The target was a transmembrane secretion effector from Bacillaceae.

Target sequence: MTQALDVFIEYKIHEKYVKPYEESMKKIKERVQEVGASDFEWYEAADQPNLYVEMFKVKDYAAYEKIKSLRQDESESLTKDFAAYVAGGSSKVHCWAFKRKMI

Starting minibinder sequence: SLSPAVRQAIREAFEQFMAEYLRQDPDFDGSEEAIRELRGSGDRFAWWLWKVLVEDMGVDISYEDLLAYFRYLVRQYLAQ

Computed backbone of the complex, before any changes:
């Protein structure tokens, strides 16, 4: 039985690429949903310009690993475009996933 | 106040946060700027963790209590 995961992604966008980055978010959301993400939420930090957060759920670890690769591995073509927007490149895209646990 | 089970869950999340932060940022040098960025990331992660615990798992915890405990863990880490 695979266990659903909650995913958190954060990164900063180069000031000059904010507009094309934000325009690309519809495509980014569609791509992560194709891999298995649900409940996608997108935020910009209120007190830190150009910092963005994505939150969503995935059905298993394999889906998370694929999404993480799509966001961090510049050998993927979609990742290459996104990485060009990110301040410091794809190595500055921080990803975490958590299994739900009963308390 | 935080139950022992909730504190343990937050500690486990903190350990995962810290391990992945350092793995994803191999240039972390412990400078004032790097520590400031770490603390900022920690605060955002704590907010996300709180949403997950409350909204997805139904844990009865205030954001303020979770944030304070998570910040304590970050401070303990940096003091070493």
């Amino acid at each position: 039985m695979t266990q659903a995961l909650d995913v958190f992604i954060e990164y900063k966008i180069h000031e000059k690429y904010v507009k094309p980055y934000e325009e690309s978010m519809k495509k980014i959301k569609e791509r992560v949903q194709e891999v298995g993400a649900s409940d996608f939420e997108w935020y910009e930090a209120a007190d830190q310009p150009n910092l963005y957060v994505e939150m969503f759920k995935v059905k298993d670890y394999a889906a998370y690993e694929k999404i993480k690769s799509l966001r961090q591995d510049e050998s993927e073509s979609l990742t290459k475009d996104f990485a060009a927007y990110v301040a410091g490149g794809s190595s500055k895209v921080h990803c975490w996933a958590f299994k739900r646990k009963m308390i | 106040s935080l139950s022992p089970a909730v504190r343990q869950a937050i500690r486990e999340a903190f350990e995962q946060f810290m391990a992945e932060y350092l793995r994803q940022d191999p240039d972390f040098d412990g400078s004032e700027e790097a520590i400031r960025e770490l603390r900022g990331s920690g605060d955002r992660f704590a907010w996300w963790l709180w949403k997950v615990l409350v909204e997805d798992m139904g844990v009865d915890i205030s954001y303020e209590d979770l944030l304070a405990y998570f910040r304590y863990l970050v401070r303990q880490y940096l003091a070493q």

However plausible they seem, all structures and binding effects described here were computed, not measured.

## Candidate 1: S41N and V52N

The replacements S41N and V52N, both in the binder's second helix, sent predicted affinity far below that of the starting design, which remained the template (the best design so far). S41 had donated a hydrogen bond to target E10, and V52 had rested against target D6. The candidate could not be placed reliably on the target, so neither replacement could be singled out.

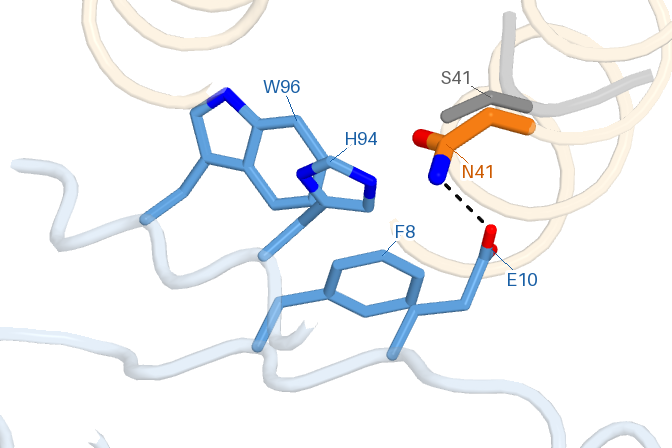
S41N near target F8, E10, H94 and W96, with the old side chain in gray, the new one in orange and target residues in blue. Each close-up shows one of several predicted models, with close polar atoms joined by dashes; the description keeps to bonds found in a majority of the models.

## Candidate 2: F45W

With F45W in the second helix, predicted affinity held about level, and the template was kept. Phenylalanine had lain against target W96 and F98, and the larger tryptophan also reached target F8. That gain may have been offset elsewhere, as binder Y21 left target H94 and binder R44 lost its hydrogen bond to target Q48.

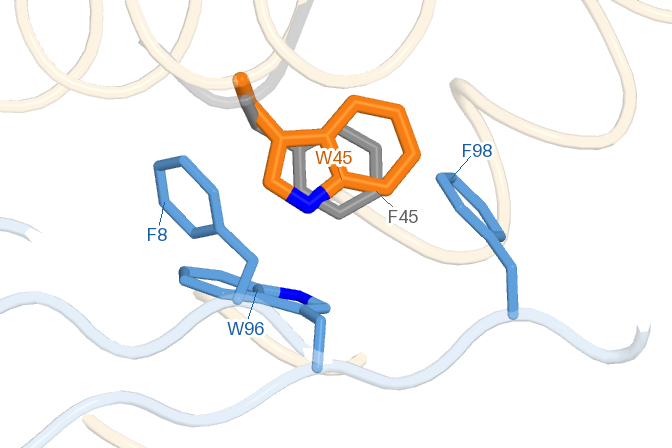
F45W beside target F8, W96 and F98.

## Candidate 3: E37A

E37A, in the second helix, scored about the same as the template and was not adopted. The glutamate had only grazed target K12, and alanine found no lasting partner. Binder R44, M57 and V59 lost contacts with target Q48, R100 and I103, respectively, apparently at little cost.

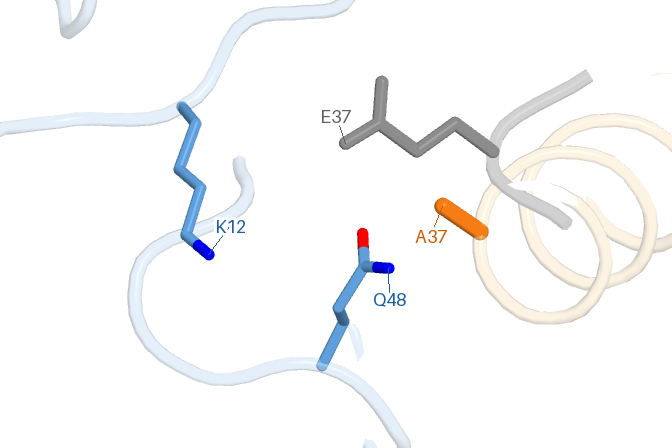
E37A with target K12 and Q48.

## Candidate 4: A9I

A9I, in the first helix, raised predicted affinity, and this candidate became the template. The contacts did not explain the gain. Alanine had brushed target I103, isoleucine made no consistent contact, and binder R44 and M57 parted from target Q48 and R100, respectively.

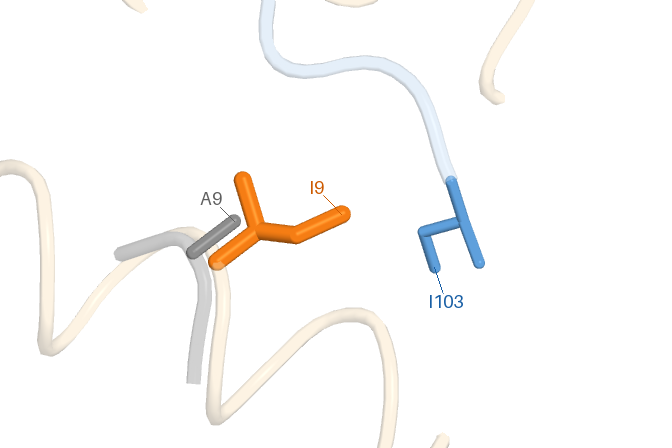
A9I near target I103.

## Candidate 5: E12R and D25A

Combining E12R in the first helix with D25A in the following loop lowered predicted affinity, and both were discarded. E12 had no stable partner in this template, whereas D25 formed a salt bridge with target K92. No dependable binding arrangement emerged. Alanine could not have preserved that bridge, but arginine might also have been unwelcome near target K101, which had paired with E12 in the starting design.

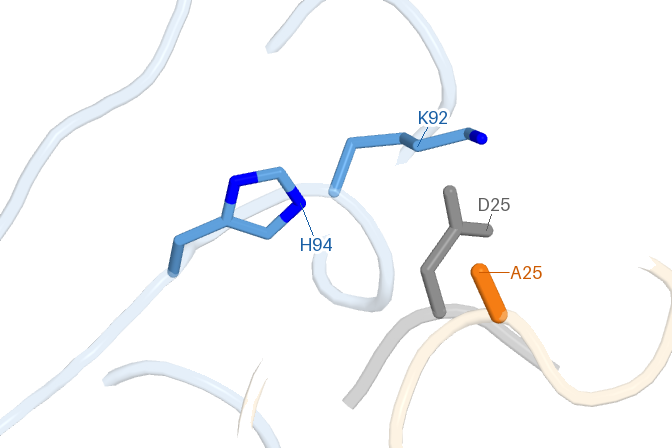
D25A with target K92 and H94, the candidate overlaid on the template's pose.

## Candidate 6: E20I

Predicted affinity fell with E20I in the first helix, leaving the template unchanged. Glutamate had both leaned on target W96 and formed a salt bridge with target K68. Isoleucine kept only the tryptophan contact. The lost charge pairing probably outweighed a new contact between binder D56 and target R100.

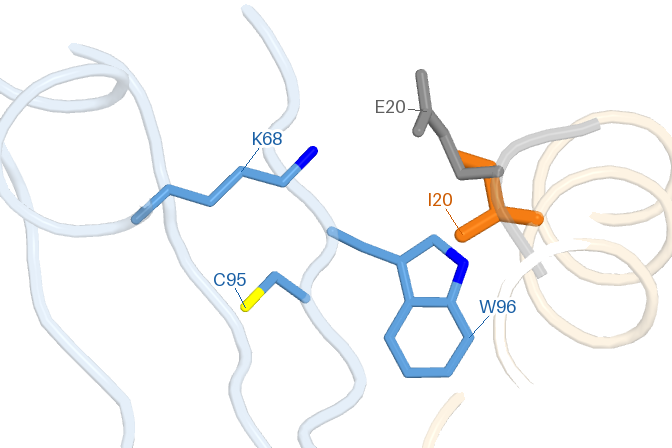
E20I beside target K68, C95 and W96.

## Candidate 7: L49K

The second-helix replacement L49K scored far below the template and was dropped. Leucine had sat against target F98, while the lysine candidate gave no trustworthy model of the complex. A likely cause was the cost of taking a charged group out of water and into nonpolar surroundings.

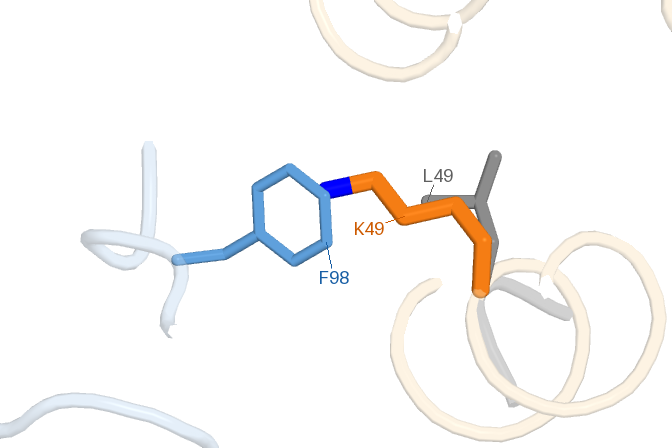
L49K next to target F98.

## Candidate 8: W48M

W48M, in the second helix, reduced predicted affinity and was not retained. Tryptophan had spread across target D6, V7, F8, M55, W96, A97 and F98, but methionine reached only target F8, V53 and M55. Binder W47 also lost target M55, although binder K51 gained target Y43 and binder V52 gained target F8. A slim, flexible chain seemed a poor substitute for a ring on this broad face of the target's strands.

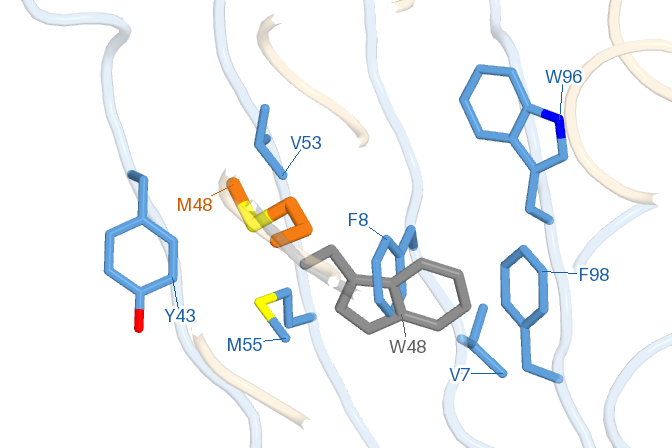
W48M among target V7, F8, Y43, V53, M55, W96 and F98.

## Candidate 9: F45L and D56S

The candidate carrying F45L and D56S, both in the second helix, scored below the template, which stayed in place. F45 had touched target W96, and D56 had formed a salt bridge with target K57 despite lying near the like-charged target D6. Poorer packing or the missing bridge could have been responsible, but the candidate's position on the target was too uncertain to tell.

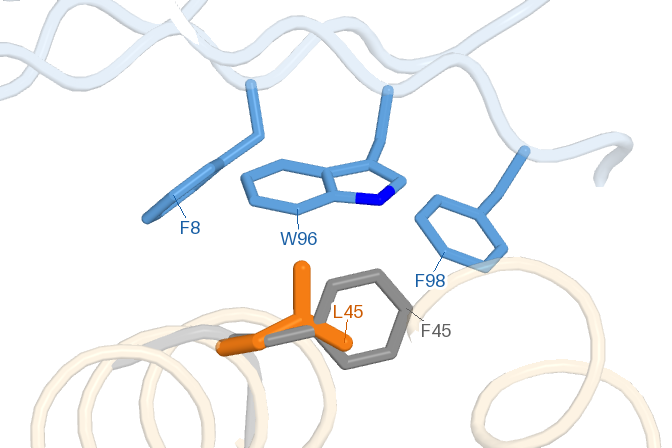
F45L with target F8, W96 and F98.

## Candidate 10: F17P

With F17P in the first helix, predicted affinity fell steeply, and the template stood. F17 had rested on target W96, and no convincing complex was found after the change. Proline lacks the backbone NH needed for helical hydrogen bonding, so it probably distorted the helix as well as removing an aromatic contact.

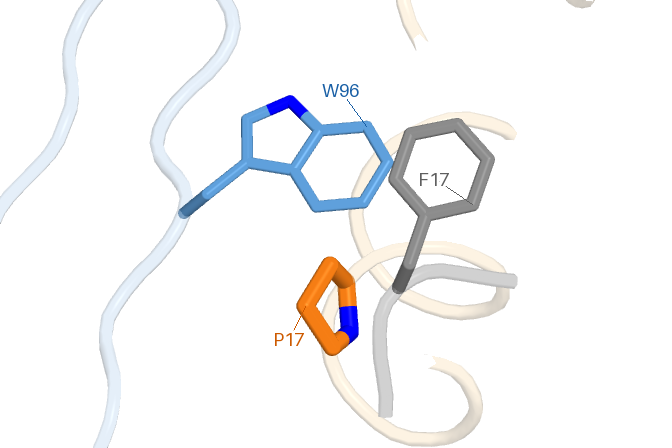
F17P beside target W96.

## Candidate 11: E20F

E20F scored below the template and was set aside. Phenylalanine maintained contact with target W96 but gave up the salt bridge to target K68. Binder D56 gained target R100, while binder W48 lost target A97. Since both a branched and an aromatic side chain had fallen short, nonpolar bulk appeared unable to stand in for glutamate here.

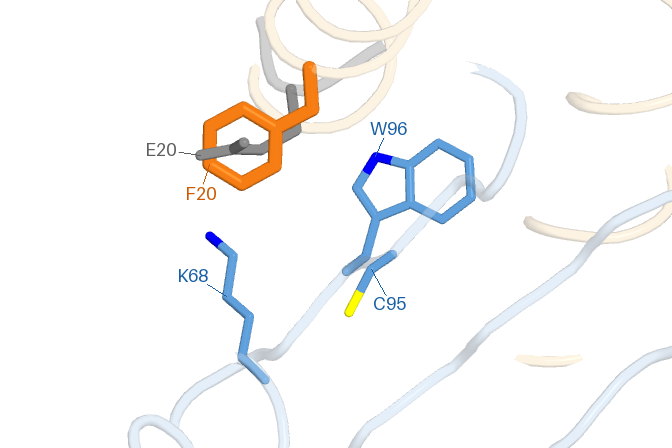
E20F near target K68, C95 and W96.

## Candidate 12: F17Y and V52H

Pairing F17Y in the first helix with V52H in the second brought a large fall in predicted affinity, and neither was kept. F17 had contacted target W96 and V52 target D6, but their successors could not be positioned with confidence. Each added a polar group to a nonpolar site, and either might have been poorly accommodated.

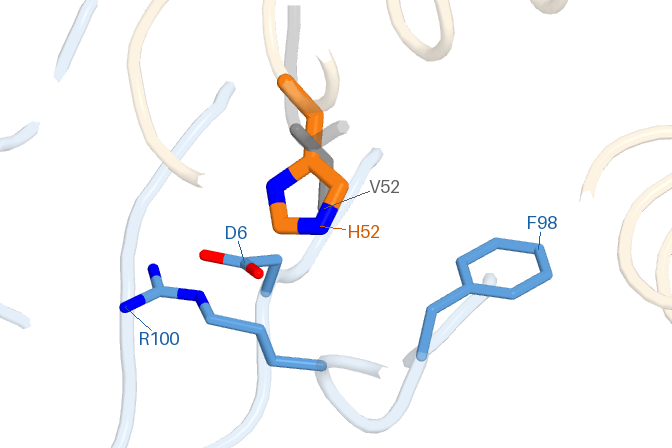
V52H with target D6, F98 and R100.

## Candidate 13: F45I and V52L

F45I and V52L together lifted predicted affinity, and both entered the template. Where phenylalanine had touched only target W96, isoleucine met target F8, W96 and F98. Leucine preserved valine's contact with target D6. Binder I9 and M57 gained target I103 and R100, respectively, while binder W48 lost target A97 and binder L49 lost target F98.

A better nonpolar fit was a reasonable inference, but the credit could not be divided. Reaching target F8 was evidently not enough in itself, because F45W had done so without benefit.

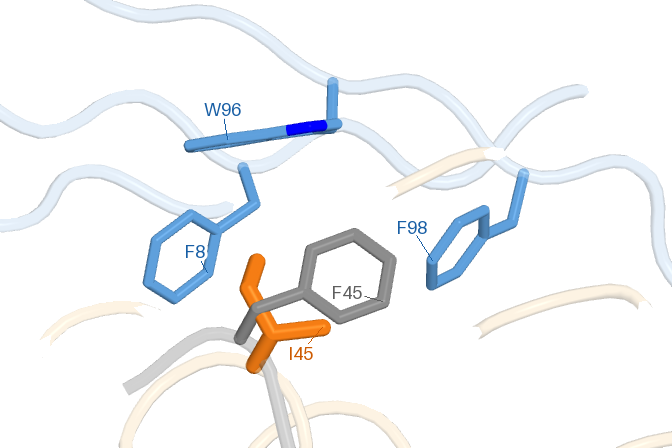
F45I among target F8, W96 and F98.

## Candidate 14: Q24Y and D56Y

With Q24Y in the first helix and D56Y in the second, predicted affinity declined, so the template was unchanged. Y24 retained glutamine's contact with target H94 and its hydrogen bond to the backbone of target C95, but lost the packing against C95 and a hydrogen bond to target Q72. Y56 lay against target K57 and R100 without aspartate's salt bridges to them. Target W96 also lost a hydrogen bond to the backbone of binder F17 and its contact with binder Y21. Trading polar interactions for bulk at either site may have caused the decline.

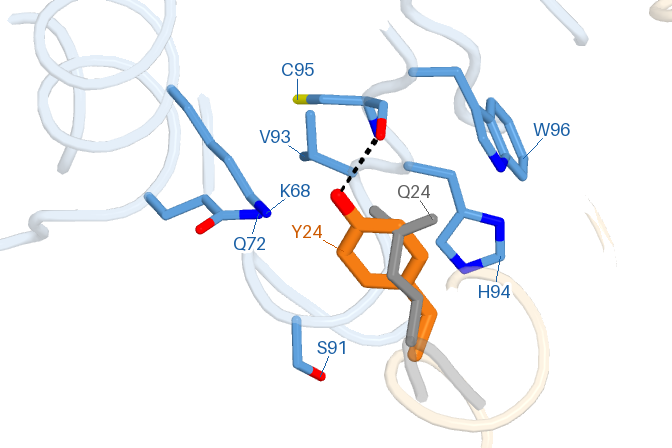
Q24Y with target K68, Q72, S91, V93, H94, C95 and W96.

## Candidate 15: Y21N and I45L

Y21N in the first helix and I45L in the second scored far below the template and were rejected. Y21 had touched target W96, and I45 had fitted against target F8, W96 and F98. No reliable complex was obtained. Leucine at position 45 had now appeared in two unfavorable candidates, but never alone, so losing the tyrosine ring was an equally possible cause.

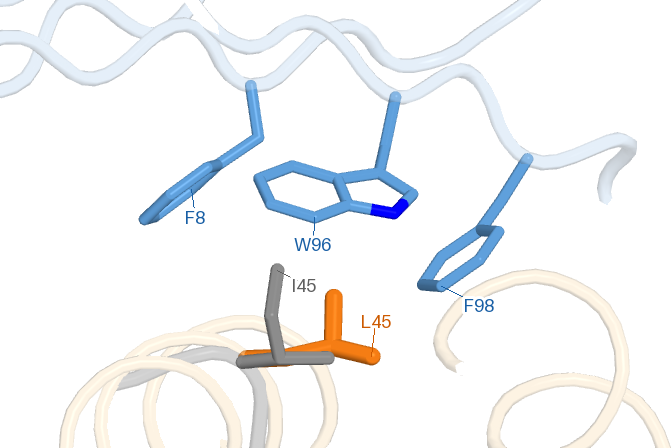
I45L with target F8, W96 and F98, the candidate overlaid on the template's pose.

## Candidate 16: W48F and M57Q

The second-helix replacements W48F and M57Q scored above the template and were carried forward. Phenylalanine gave up target W96 but, unlike methionine at position 48, still covered target D6, V7, F8, M55 and F98. M57 had lain along target R100, K101 and I103, whereas glutamine hydrogen-bonded to the backbone of K101. Binder R44 gained a salt bridge with target D47, and binder D56 lost one with target R100. Keeping a flat ring while satisfying a backbone group in the target's terminal loop plausibly helped, though neither replacement was tested alone.

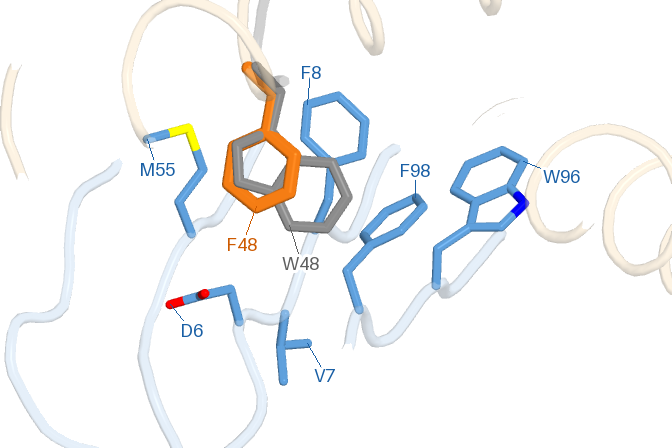
W48F among target D6, V7, F8, M55, W96 and F98.

## Candidate 17: Q16E

Predicted affinity rose with Q16E in the first helix, and the replacement joined the template. Glutamate stayed against target F98 but lost glutamine's hydrogen bond to the backbone of target A97. Binder Q57 gained contact with target M102, and binder R23 came near the like-charged target K68. These mixed changes offered no clear explanation for the rise.

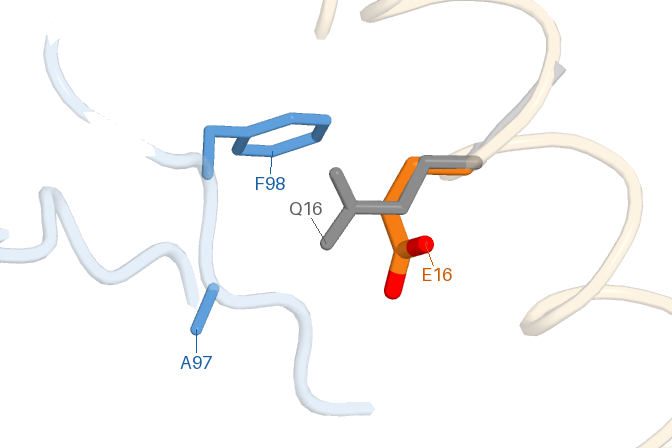
Q16E beside target A97 and F98.

## The resulting design

Candidate 17 was the best overall. It carried A9I, Q16E, F45I, W48F, V52L and M57Q, and its predicted affinity was far above that of the starting design.

Final sequence: SLSPAVRQIIREAFEEFMAEYLRQDPDFDGSEEAIRELRGSGDRIAWFLWKLLVEDQGVDISYEDLLAYFRYLVRQYLAQ

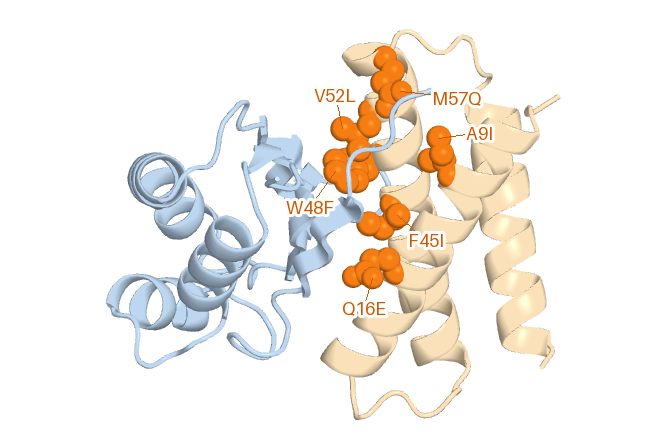
The whole final complex, with the target in pale blue, the binder in pale orange and side chains that differ from the start as orange spheres.

The predictions favored a nonpolar center on the binder, covering target F8, M55, W96 and F98. It comprised an aromatic ring at position 48, isoleucine at 45 together with leucine at 52, and the retained rings of F17, Y21 and W47. At the edge, isoleucine was preferred to alanine at binder position 9, finally lying against target K101 and I103.

Around that center, the predictions favored polar side chains. Binder Q24 and Q57 hydrogen-bonded to the target's backbone, S41 and R44 engaged target E10, and E12 paired with target K101. In the final model, binder D56 bridged to both target K57 and R100. Glutamate was preferred at binder positions 16 and 20, although the final model no longer showed the bridge from E20 to target K68.

Single replacements argued against proline at binder position 17, lysine at 49, methionine at 48 and nonpolar residues at 20. With less certainty, because they were only tried in pairs, the predictions also disfavored polar residues at 52, leucine at 45 and removal of the aspartates at 25 and 56.